Scientist: A tryptophan lies among the strands at the site on our target, a DUF995 domain-containing protein from Comamonadaceae. We begin with an 85-residue helical minibinder.

Target sequence: MFTRYAISALLCIAAVPAVSEESAPVQSRVFLSKAEIETTLIGKPIISSNLSTGMVSRWQFYSDGRVDFVNQSGPGKASGKWVLNPDGSMCVTMISRTGCRYWFRNEKDGGIANAQTREPNAPTVAEIRFE

Starting binder: MKSVSEFSKEELKEIREELEKFFKKNGLSILFEIYSKVPPGSPIARVVRDLIDAYMQGDDFREILKDMSDEEVLELLRLILKINR

This is the structural model for those sequences.
Amino acid sequence: MFTRYAISALLCIAAVPAVSEESAPVQSRVFLSKAEIETTLIGKPIISSNLSTGMVSRWQFYSDGRVDFVNQSGPGKASGKWVLNPDGSMCVTMISRTGCRYWFRNEKDGGIANAQTREPNAPTVAEIRFE
Amino acid sequence: MKSVSEFSKEELKEIREELEKFFKKNGLSILFEIYSKVPPGSPIARVVRDLIDAYMQGDDFREILKDMSDEEVLELLRLILKINR
């Protein structure tokens, strides 16, 4: 049975125009140090919401350098490795590619998120919550 | 489906754009399904693996799709259509 892929019309959709929104100023970010990342993130499952794709996923970073990923938006899981650098970047290698993130709290709501750089205007990649 | 030489440059650009939209909307489970069906170690398996990694990390697919050859783009499309059959 061949058949949970509902999308038969790869080419049928004209893009719906995105409504532009006036952006509000982003609240201050307080980047987490290496020690704060260890205390805050390691050992606890987190639910990550990617702001570009909408993907929701569960991650768990283990103290021995392993990481597990489970897609929450559909099937898929993987395991990988992480390294936490002195500057507070966490670099994750899942299958073959390494991606690095800087973690921060938003001062407005205390929520934890990440970005690819420490630049003040770097886009937020994902926001997380704890299970 | 047409060979790569039968597509215009604009058609191939449009295919890359539609693949990006498709993967944003449907991406990770279809990519794992494709990966299970392609020969290990083939050039297309590497491309699919890179797309899976990018998806998991929330990276922008456009660079991966831009770096693919036109033949790889069309092979990926053929695989998606075969699974969607």
């Amino acid at each position: 049975m061949f058949t949970r892929y509902a999308i038969s019309a790869l080419l049928c959709i004209a893009a719906v125009p995105a409504v532009s929104e006036e952006s509000a100023p982003v609240q201050s970010r307080v980047f987490l140090s290496k020690a704060e990342i260890e205390t805050t993130l390691i050992g606890k499952p987190i639910i990550s919401s990617n702001l570009s794709t909408g993907m929701v996923s569960r991650w768990q970073f283990y103290s021995d350098g392993r990481v597990d990923f489970v897609n929450q938006s559909g099937p898929g899981k993987a395991s990988g490795k992480w390294v936490l650098n002195p500057d507070g970047s966490m670099c994750v290698t899942m299958i073959s590619r390494t991606g690095c993130r800087y973690w921060f709290r938003n001062e407005k709501d205390g929520g934890i998120a990440n970005a690819q750089t420490r630049e003040p205007n770097a886009p937020t990649v994902a926001e997380i919550r704890f299970e | 489906m047409k060979s790569v030489s039968e597509f215009s440059k604009e058609e191939l650009k449009e295919i890359r754009e539609e693949l990006e939209k498709f993967f944003k909307k449907n991406g990770l489970s279809i990519l794992f399904e494709i990966y299970s069906k392609v020969p290990p170690g083939s050039p297309i398996a590497r491309v699919v693996r890179d797309l899976i990694d990018a998806y998991m990390q929330g990276d922008d697919f456009r660079e991966i799709l831009k770096d693919m050859s036109d033949e790889e783009v069309l092979e990926l499309l053929r695989l998606i259509l075969k699974i969607n059959r």

Colleague: Every structure and outcome here is predicted, and none is a binding measurement. Initially, the binder's helix 3 lies along target residues Met94 to Arg97, with helix 2 beside target Phe69 and Pro75. Each design is compared with the incumbent, the best so far.

Scientist: What does p.Met56Val+p.Ile83His do, in helices 3 and 5?

Colleague: Computed binding holds steady, so the incumbent stays. Met56 touches target Phe69, Ala78, Met94 and Ile95; in a shifted pose, the shorter Val56 meets target Trp59, Phe69 and Met94. His83 loses isoleucine's contact with target Tyr5.

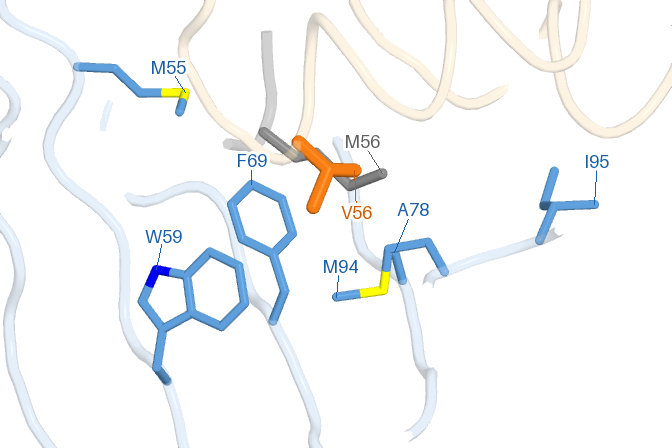
The site of p.Met56Val with target Trp59, Phe69 and Met94, the old side chain gray, the new orange and the target blue. Here and below, any dashes link polar atoms that lie close in one sampled model; some don't hold up in repeat predictions, and the text doesn't count them.

Scientist: And p.Asp53Ala+p.Leu77Val, in the same helices?

Colleague: That is expected to hurt. Asp53 hydrogen-bonds to the target backbone from Ile95 to Arg97 and to Ser96's side chain, which alanine's methyl cannot do. Binder Leu77 has no stable target contact. The new complex is too uncertain to read.

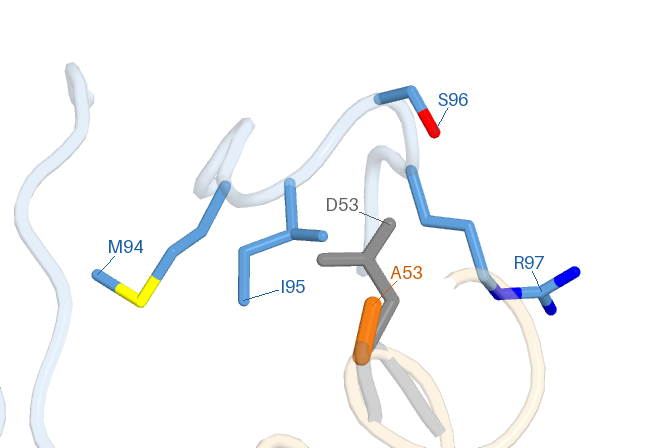
Mutation p.Asp53Ala beside target Met94 to Arg97.

Scientist: What about p.Asp50Asn+p.Ile64Lys, in helices 3 and 4?

Colleague: Computed binding goes down sharply. Asp50 rests against target Arg97, which Ile64 grazes. No reliable arrangement emerges, but removing a negative charge and adding a positive one beside arginine is plausibly unfavorable.

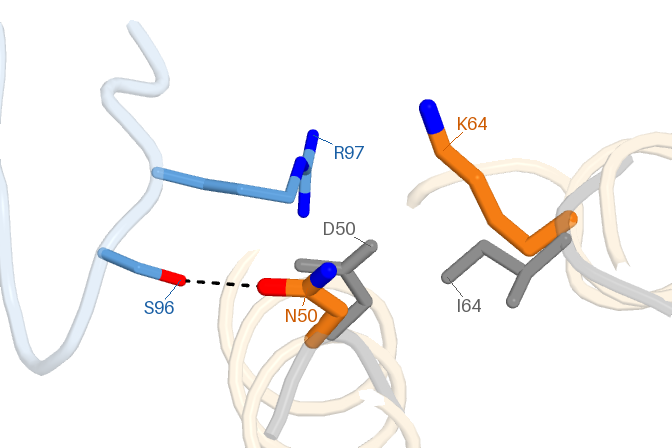
Mutations p.Asp50Asn+p.Ile64Lys near target Ser96 and Arg97.

Scientist: How does p.Asp59Gly+p.Ile83Val fare?

Colleague: Computed binding goes down. Asp59, in the loop after helix 3, forms a salt bridge with target Arg101 and a hydrogen bond with Gln116. Glycine has no side chain for either, though Val83 may contribute too, and the binder's placement is uncertain.

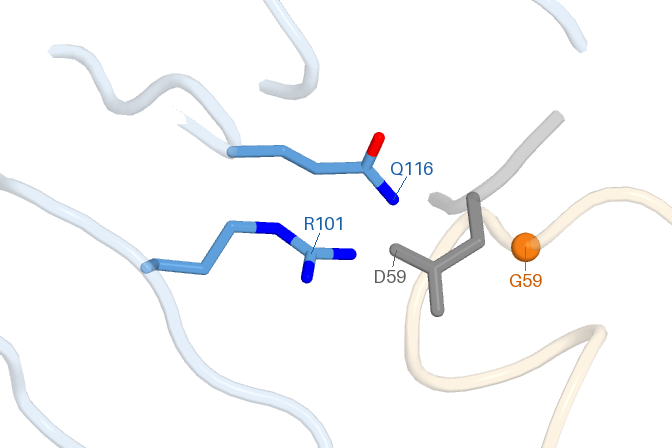
Mutation p.Asp59Gly with target Arg101 and Gln116.

Scientist: Take p.Asn26Val+p.Met56Ser, in helices 1 and 3.

Colleague: The pair is expected to hurt. Asn26 has no lasting target contact, while Met56 covers the greasy patch around target Phe69. Small, polar serine probably covers it poorly, although there is no dependable model to confirm that.

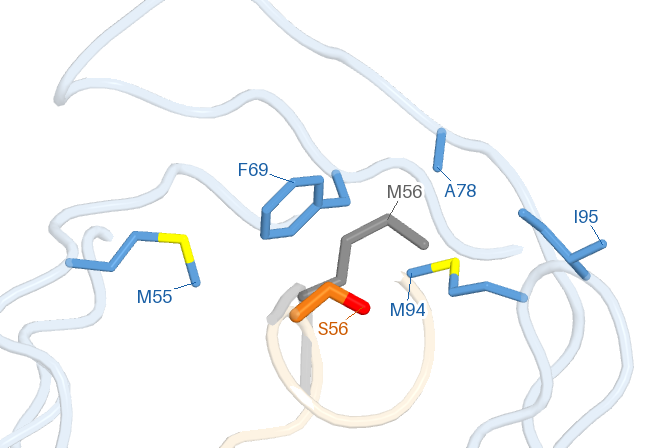
Mutation p.Met56Ser near target Phe69, Met94 and Ile95.

Scientist: What comes of p.Asp53Gln+p.Gly58Val?

Colleague: A large drop in computed binding, with no trustworthy pose. Glutamine may be too long for Asp53's hydrogen bonds. Loop residue Gly58 skims target Asn50, Arg101 and Val125, where valine could crowd the interface or strain the turn.

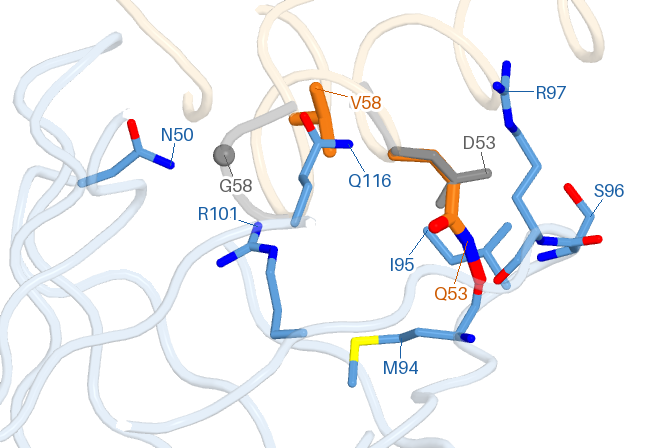
Mutations p.Asp53Gln+p.Gly58Val with target Asn50, Ser96, Arg97 and Arg101.

Scientist: And p.Leu28Ala+p.Met56Phe, in helices 2 and 3?

Colleague: Computed binding goes down. Leu28 leans on target Phe69 and Asn71, and Met56 also touches Phe69. Alanine may leave a gap, or the rigid ring may not fit; the prediction is too unsettled to say.

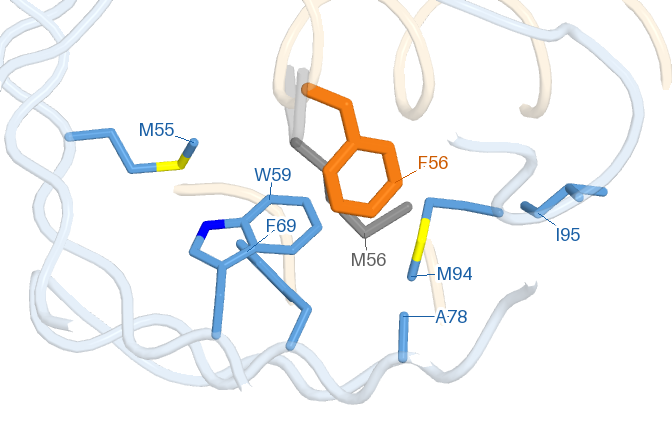
Mutation p.Met56Phe among target Trp59, Phe69 and Met94.

Scientist: What happens with p.Ser29Leu+p.Asp53Thr?

Colleague: It is expected to hurt badly, and the binder finds no clear placement. Ser29, in helix 2, sits against target Pro75, where leucine adds bulk. Threonine can hydrogen-bond, but its branch might obstruct the approach to the target backbone that Asp53 binds.

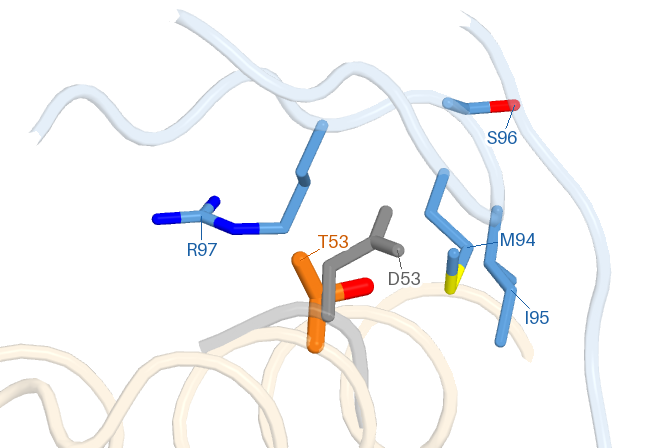
Mutation p.Asp53Thr alongside target Met94 to Arg97.

Scientist: How about p.Arg49Leu+p.Gln57Leu, both in helix 3?

Colleague: Computed binding goes up, making this the incumbent. Gln57 hydrogen-bonds to the target backbone at Val92, Arg97 and Gly99. Leu57 instead nestles against target Val92, Met94, Arg97 and Thr98, keeping its backbone bond to Arg101. Leu49 only brushes target Ile95, where Arg49 rested. The binder resettles: Asp50 gains a salt bridge to target Arg97, while Asp59 loses its bond to target Gln116. Burying leucine could help, as could shedding a positive charge.

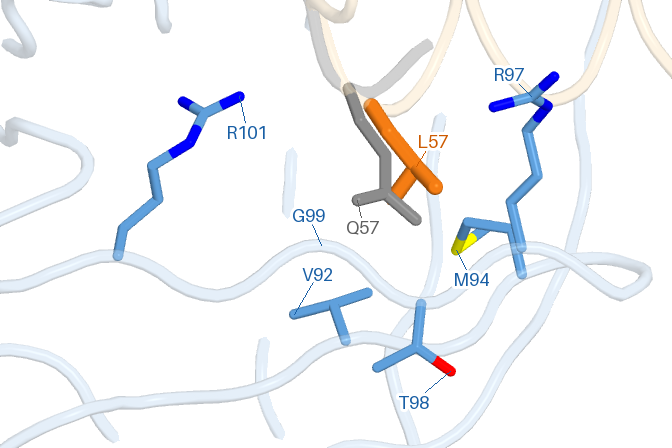
Mutation p.Gln57Leu with target Val92, Met94, Arg97 and Thr98.

Scientist: On that background, what of p.Asp53Leu+p.Ala54Gln?

Colleague: Computed binding goes down steeply, leaving no credible pose. Leucine cannot replace Asp53's hydrogen bonds. Its helix 3 neighbor Ala54 lies against target Arg97, where glutamine may lack room.

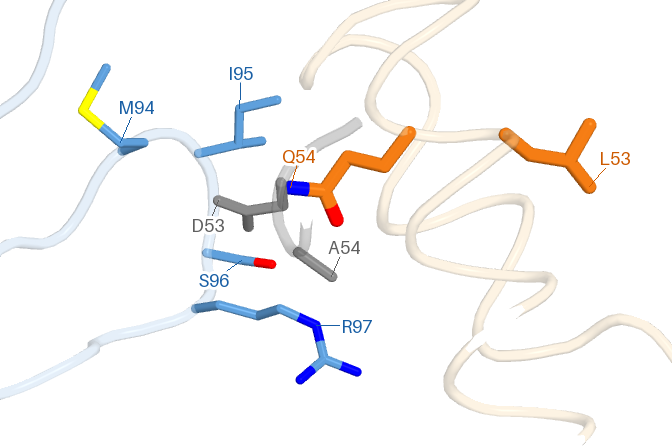
Mutations p.Asp53Leu+p.Ala54Gln, laid onto the earlier pose, by target Met94 to Arg97.

Scientist: And p.Leu28Tyr+p.Met56Phe?

Colleague: That is expected to hurt considerably. Both original side chains meet target Phe69, and two rings might overcrowd it, though the new contacts are unresolved. Phe56 has now fared poorly with both a small and a large partner at binder position 28.

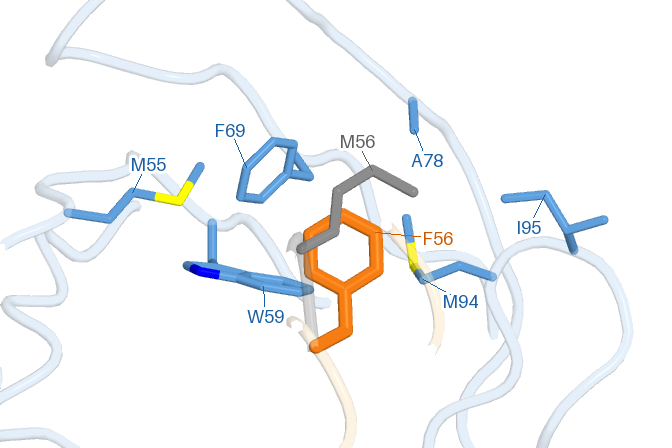
Mutation p.Met56Phe beside target Trp59, Phe69 and Ala78.

Scientist: What does p.Asp53Glu+p.Ala54Gln give?

Colleague: Computed binding goes far down, without a convincing complex. Glutamate keeps the charge but may overshoot the target backbone around Ser96. Gln54 is present again, so I cannot blame length at binder position 53 alone.

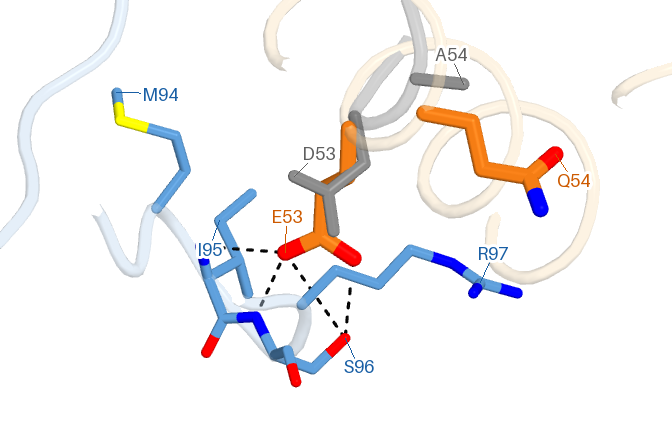
Mutations p.Asp53Glu+p.Ala54Gln near target Ile95, Ser96 and Arg97.

Scientist: How does p.Phe32Tyr+p.Met56Ile compare?

Colleague: It is expected to help, and becomes the incumbent. Tyr32, in helix 2, keeps phenylalanine's contact with target Gly76. Ile56 gives up target Ala78, Met94 and Ile95 but meets Trp59 alongside Phe69; a compact aliphatic group may suit those rings. As the binder moves, its Phe22 and Asn26 gain contacts around target Tyr5 and Ala6, while Asp53 loses its bond to the target's Arg97 backbone. Neither mutation can claim sole credit.

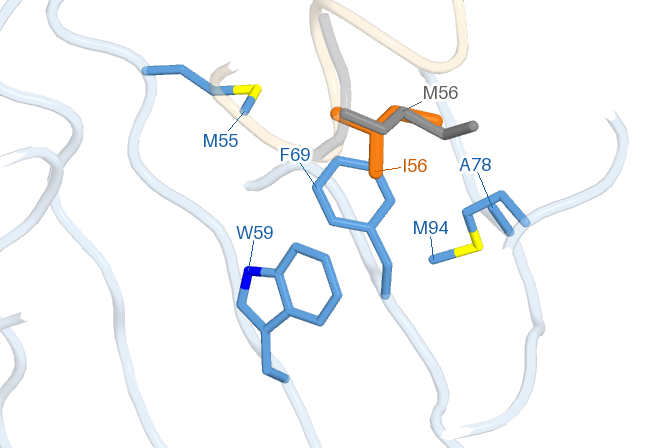
Mutation p.Met56Ile, with the old binder laid onto the new pose, by target Trp59 and Phe69.

Scientist: What about p.Lys24Ile+p.Asp53Ser?

Colleague: Computed binding goes up, and both mutations carry forward. In helix 1, Lys24's hydrogen bond to target Ser52 gives way to Ile24 touching target Thr53. Asp53's bonds to target Ile95 and Ser96 are replaced by Ser53's to the backbone of Met94 and Arg97. Binder Tyr32 also gains a bond to the target's Lys77 backbone, while contacts with target Ala6 fade. Serine may fit because it is short, unbranched and polar, though Ile24 could share the credit.

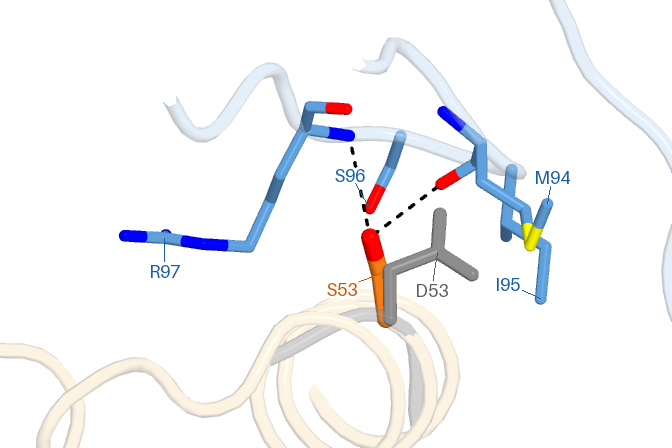
Mutation p.Asp53Ser against target Met94 to Arg97.

Scientist: And p.Ile24Asn+p.Tyr55Thr?

Colleague: Computed binding is essentially unchanged, and the incumbent stands. Asn24 only grazes target Thr53. In helix 3, Tyr55 lies against target Thr53 and Met55, whereas the smaller threonine just reaches Met55. Those contacts seem dispensable.

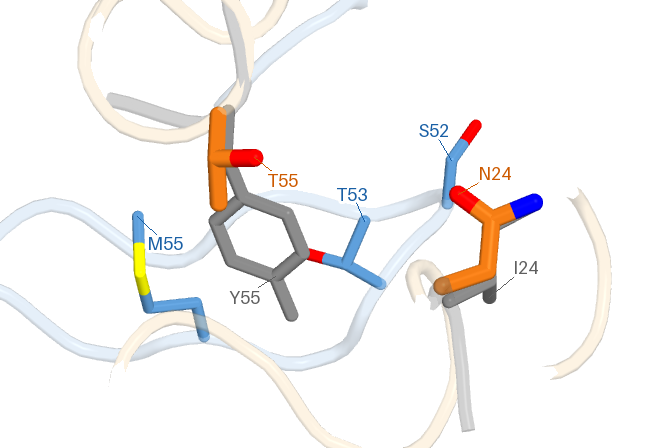
Mutations p.Ile24Asn+p.Tyr55Thr with target Ser52, Thr53 and Met55.

Scientist: What follows from p.Leu49Ile+p.Ile64Phe?

Colleague: Little change in computed binding, so neither is kept. Leu49 now rests on target Ile95, whereas Ile49 skims Ile95 and Ser96. Phe64 preserves the contact with target Arg97, and binder Tyr32 loses its hydrogen bond. Both positions apparently tolerate another hydrophobic shape.

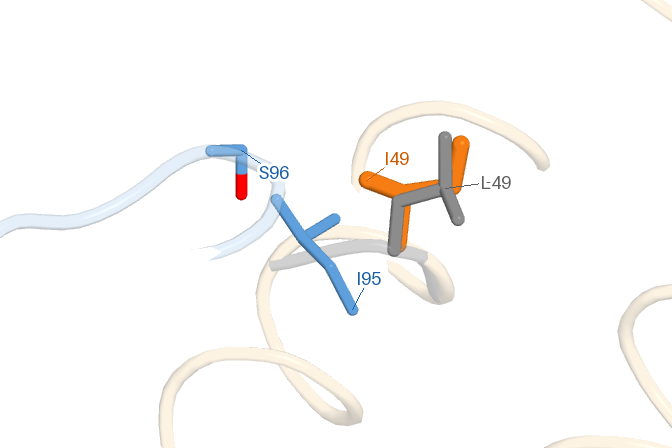
Mutation p.Leu49Ile near target Ile95 and Ser96.

Scientist: How about p.Leu28Ile+p.Ile56Ala?

Colleague: This is expected to hurt a great deal. Ile28 keeps target Phe69 but trades Asn71 for Gly76, and Ala56 keeps Phe69 but loses Trp59. The binder repositions, its Ser53 exchanging the bond to target Arg97 for one to Ser96. Alanine probably underfills the aromatic patch, though Ile28 may also matter.

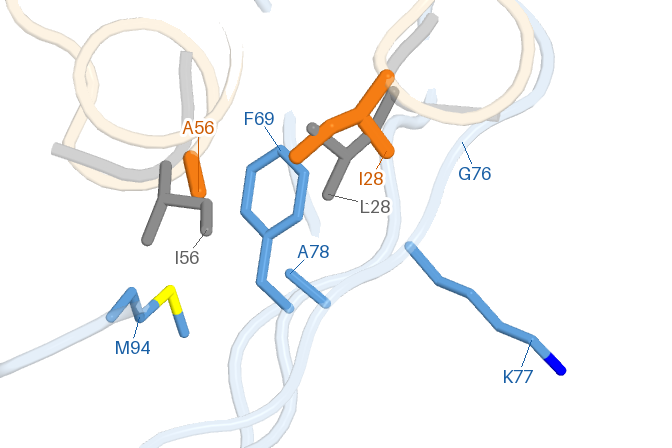
Mutations p.Leu28Ile+p.Ile56Ala, with the old binder laid onto the new pose, near target Phe69 and Gly76.

Scientist: And p.Ile24Leu+p.Ser29Lys?

Colleague: Computed binding stays level, and the incumbent remains. Leu24 touches target Thr53 more lightly than isoleucine does. Lys29 meets target Pro75 as serine does, so a longer side chain evidently can fit there.

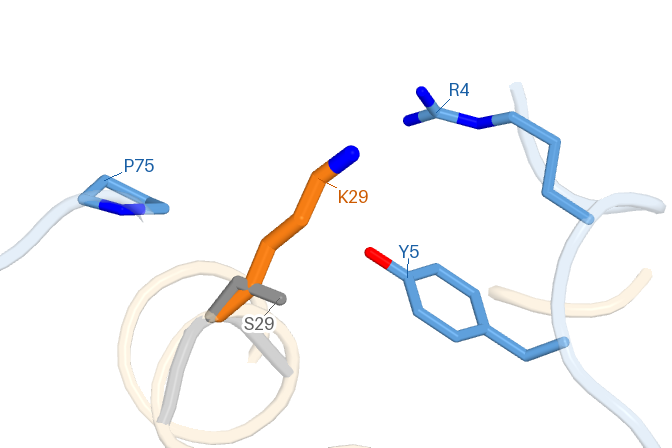
Mutation p.Ser29Lys, with the old binder laid onto the new pose, near target Arg4, Tyr5 and Pro75.

Scientist: What does p.Ile24Leu+p.Asp50Arg do?

Colleague: Computed binding goes down heavily. Asp50's hydrogen bond to target Ser96 disappears, and in an altered pose Arg50 only brushes Ser96 and Arg97. Leu24 again sits lightly near target Thr53. It was tolerated in the previous design, so Arg50 is the likelier cause, perhaps through repulsion from target Arg97.

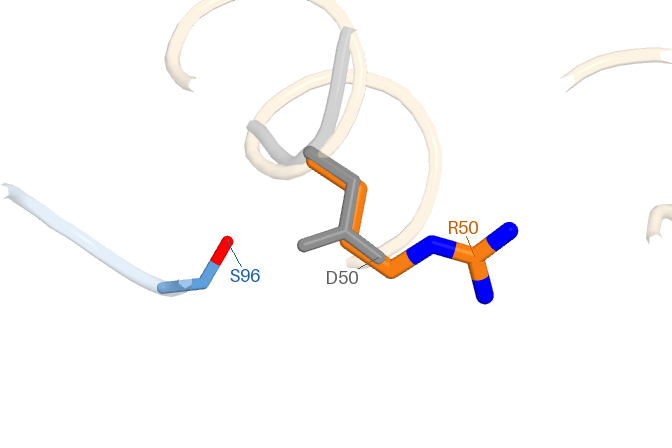
Mutation p.Asp50Arg, with the old binder laid onto the new pose, beside target Ser96.

Scientist: Which design is best overall?

Colleague: The one carrying p.Lys24Ile+p.Phe32Tyr+p.Arg49Leu+p.Asp53Ser+p.Met56Ile+p.Gln57Leu. Its computed binding is far above the starting design's, and its interface is predicted with confidence.

Final binder: MKSVSEFSKEELKEIREELEKFFIKNGLSILYEIYSKVPPGSPIARVVLDLISAYILGDDFREILKDMSDEEVLELLRLILKINR

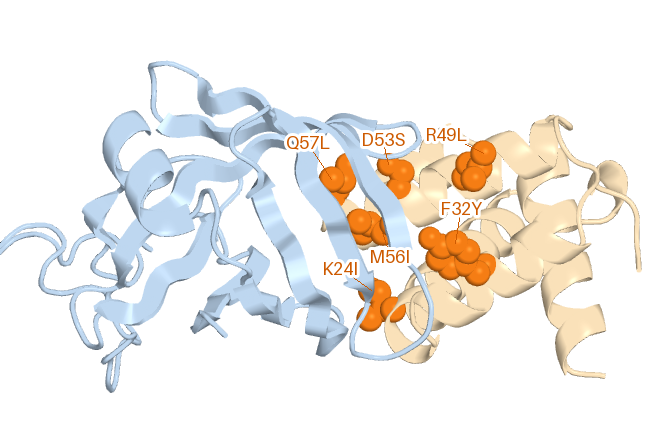
The final complex, target pale blue and binder pale orange, with side chains that differ from the start as orange spheres.

Scientist: So what does this target want from a binder?

Colleague: The predictions favor an interface carried by helix 3 and its following loop, though paired mutations make each preference an inference. Binder position 56 suits a medium aliphatic side chain, such as isoleucine, against target Trp59 and Phe69. Position 57 suits leucine beside target Val92 and Thr98. Position 53 favors a short hydrogen-bonding group facing the target backbone, with serine in the best design. Aspartates at binder positions 50 and 59 complement target Ser96, Arg97 and Arg101.

From helix 2, binder Leu28 adds cover for target Phe69, and Tyr32 lies over target Gly76. Binder positions 24, 49 and 55 look more forgiving. The predictions argue against tiny or aromatic residues at binder position 56, anything long, branched or nonpolar at 53, added bulk at 54 or 58, and positive charge near target Arg97.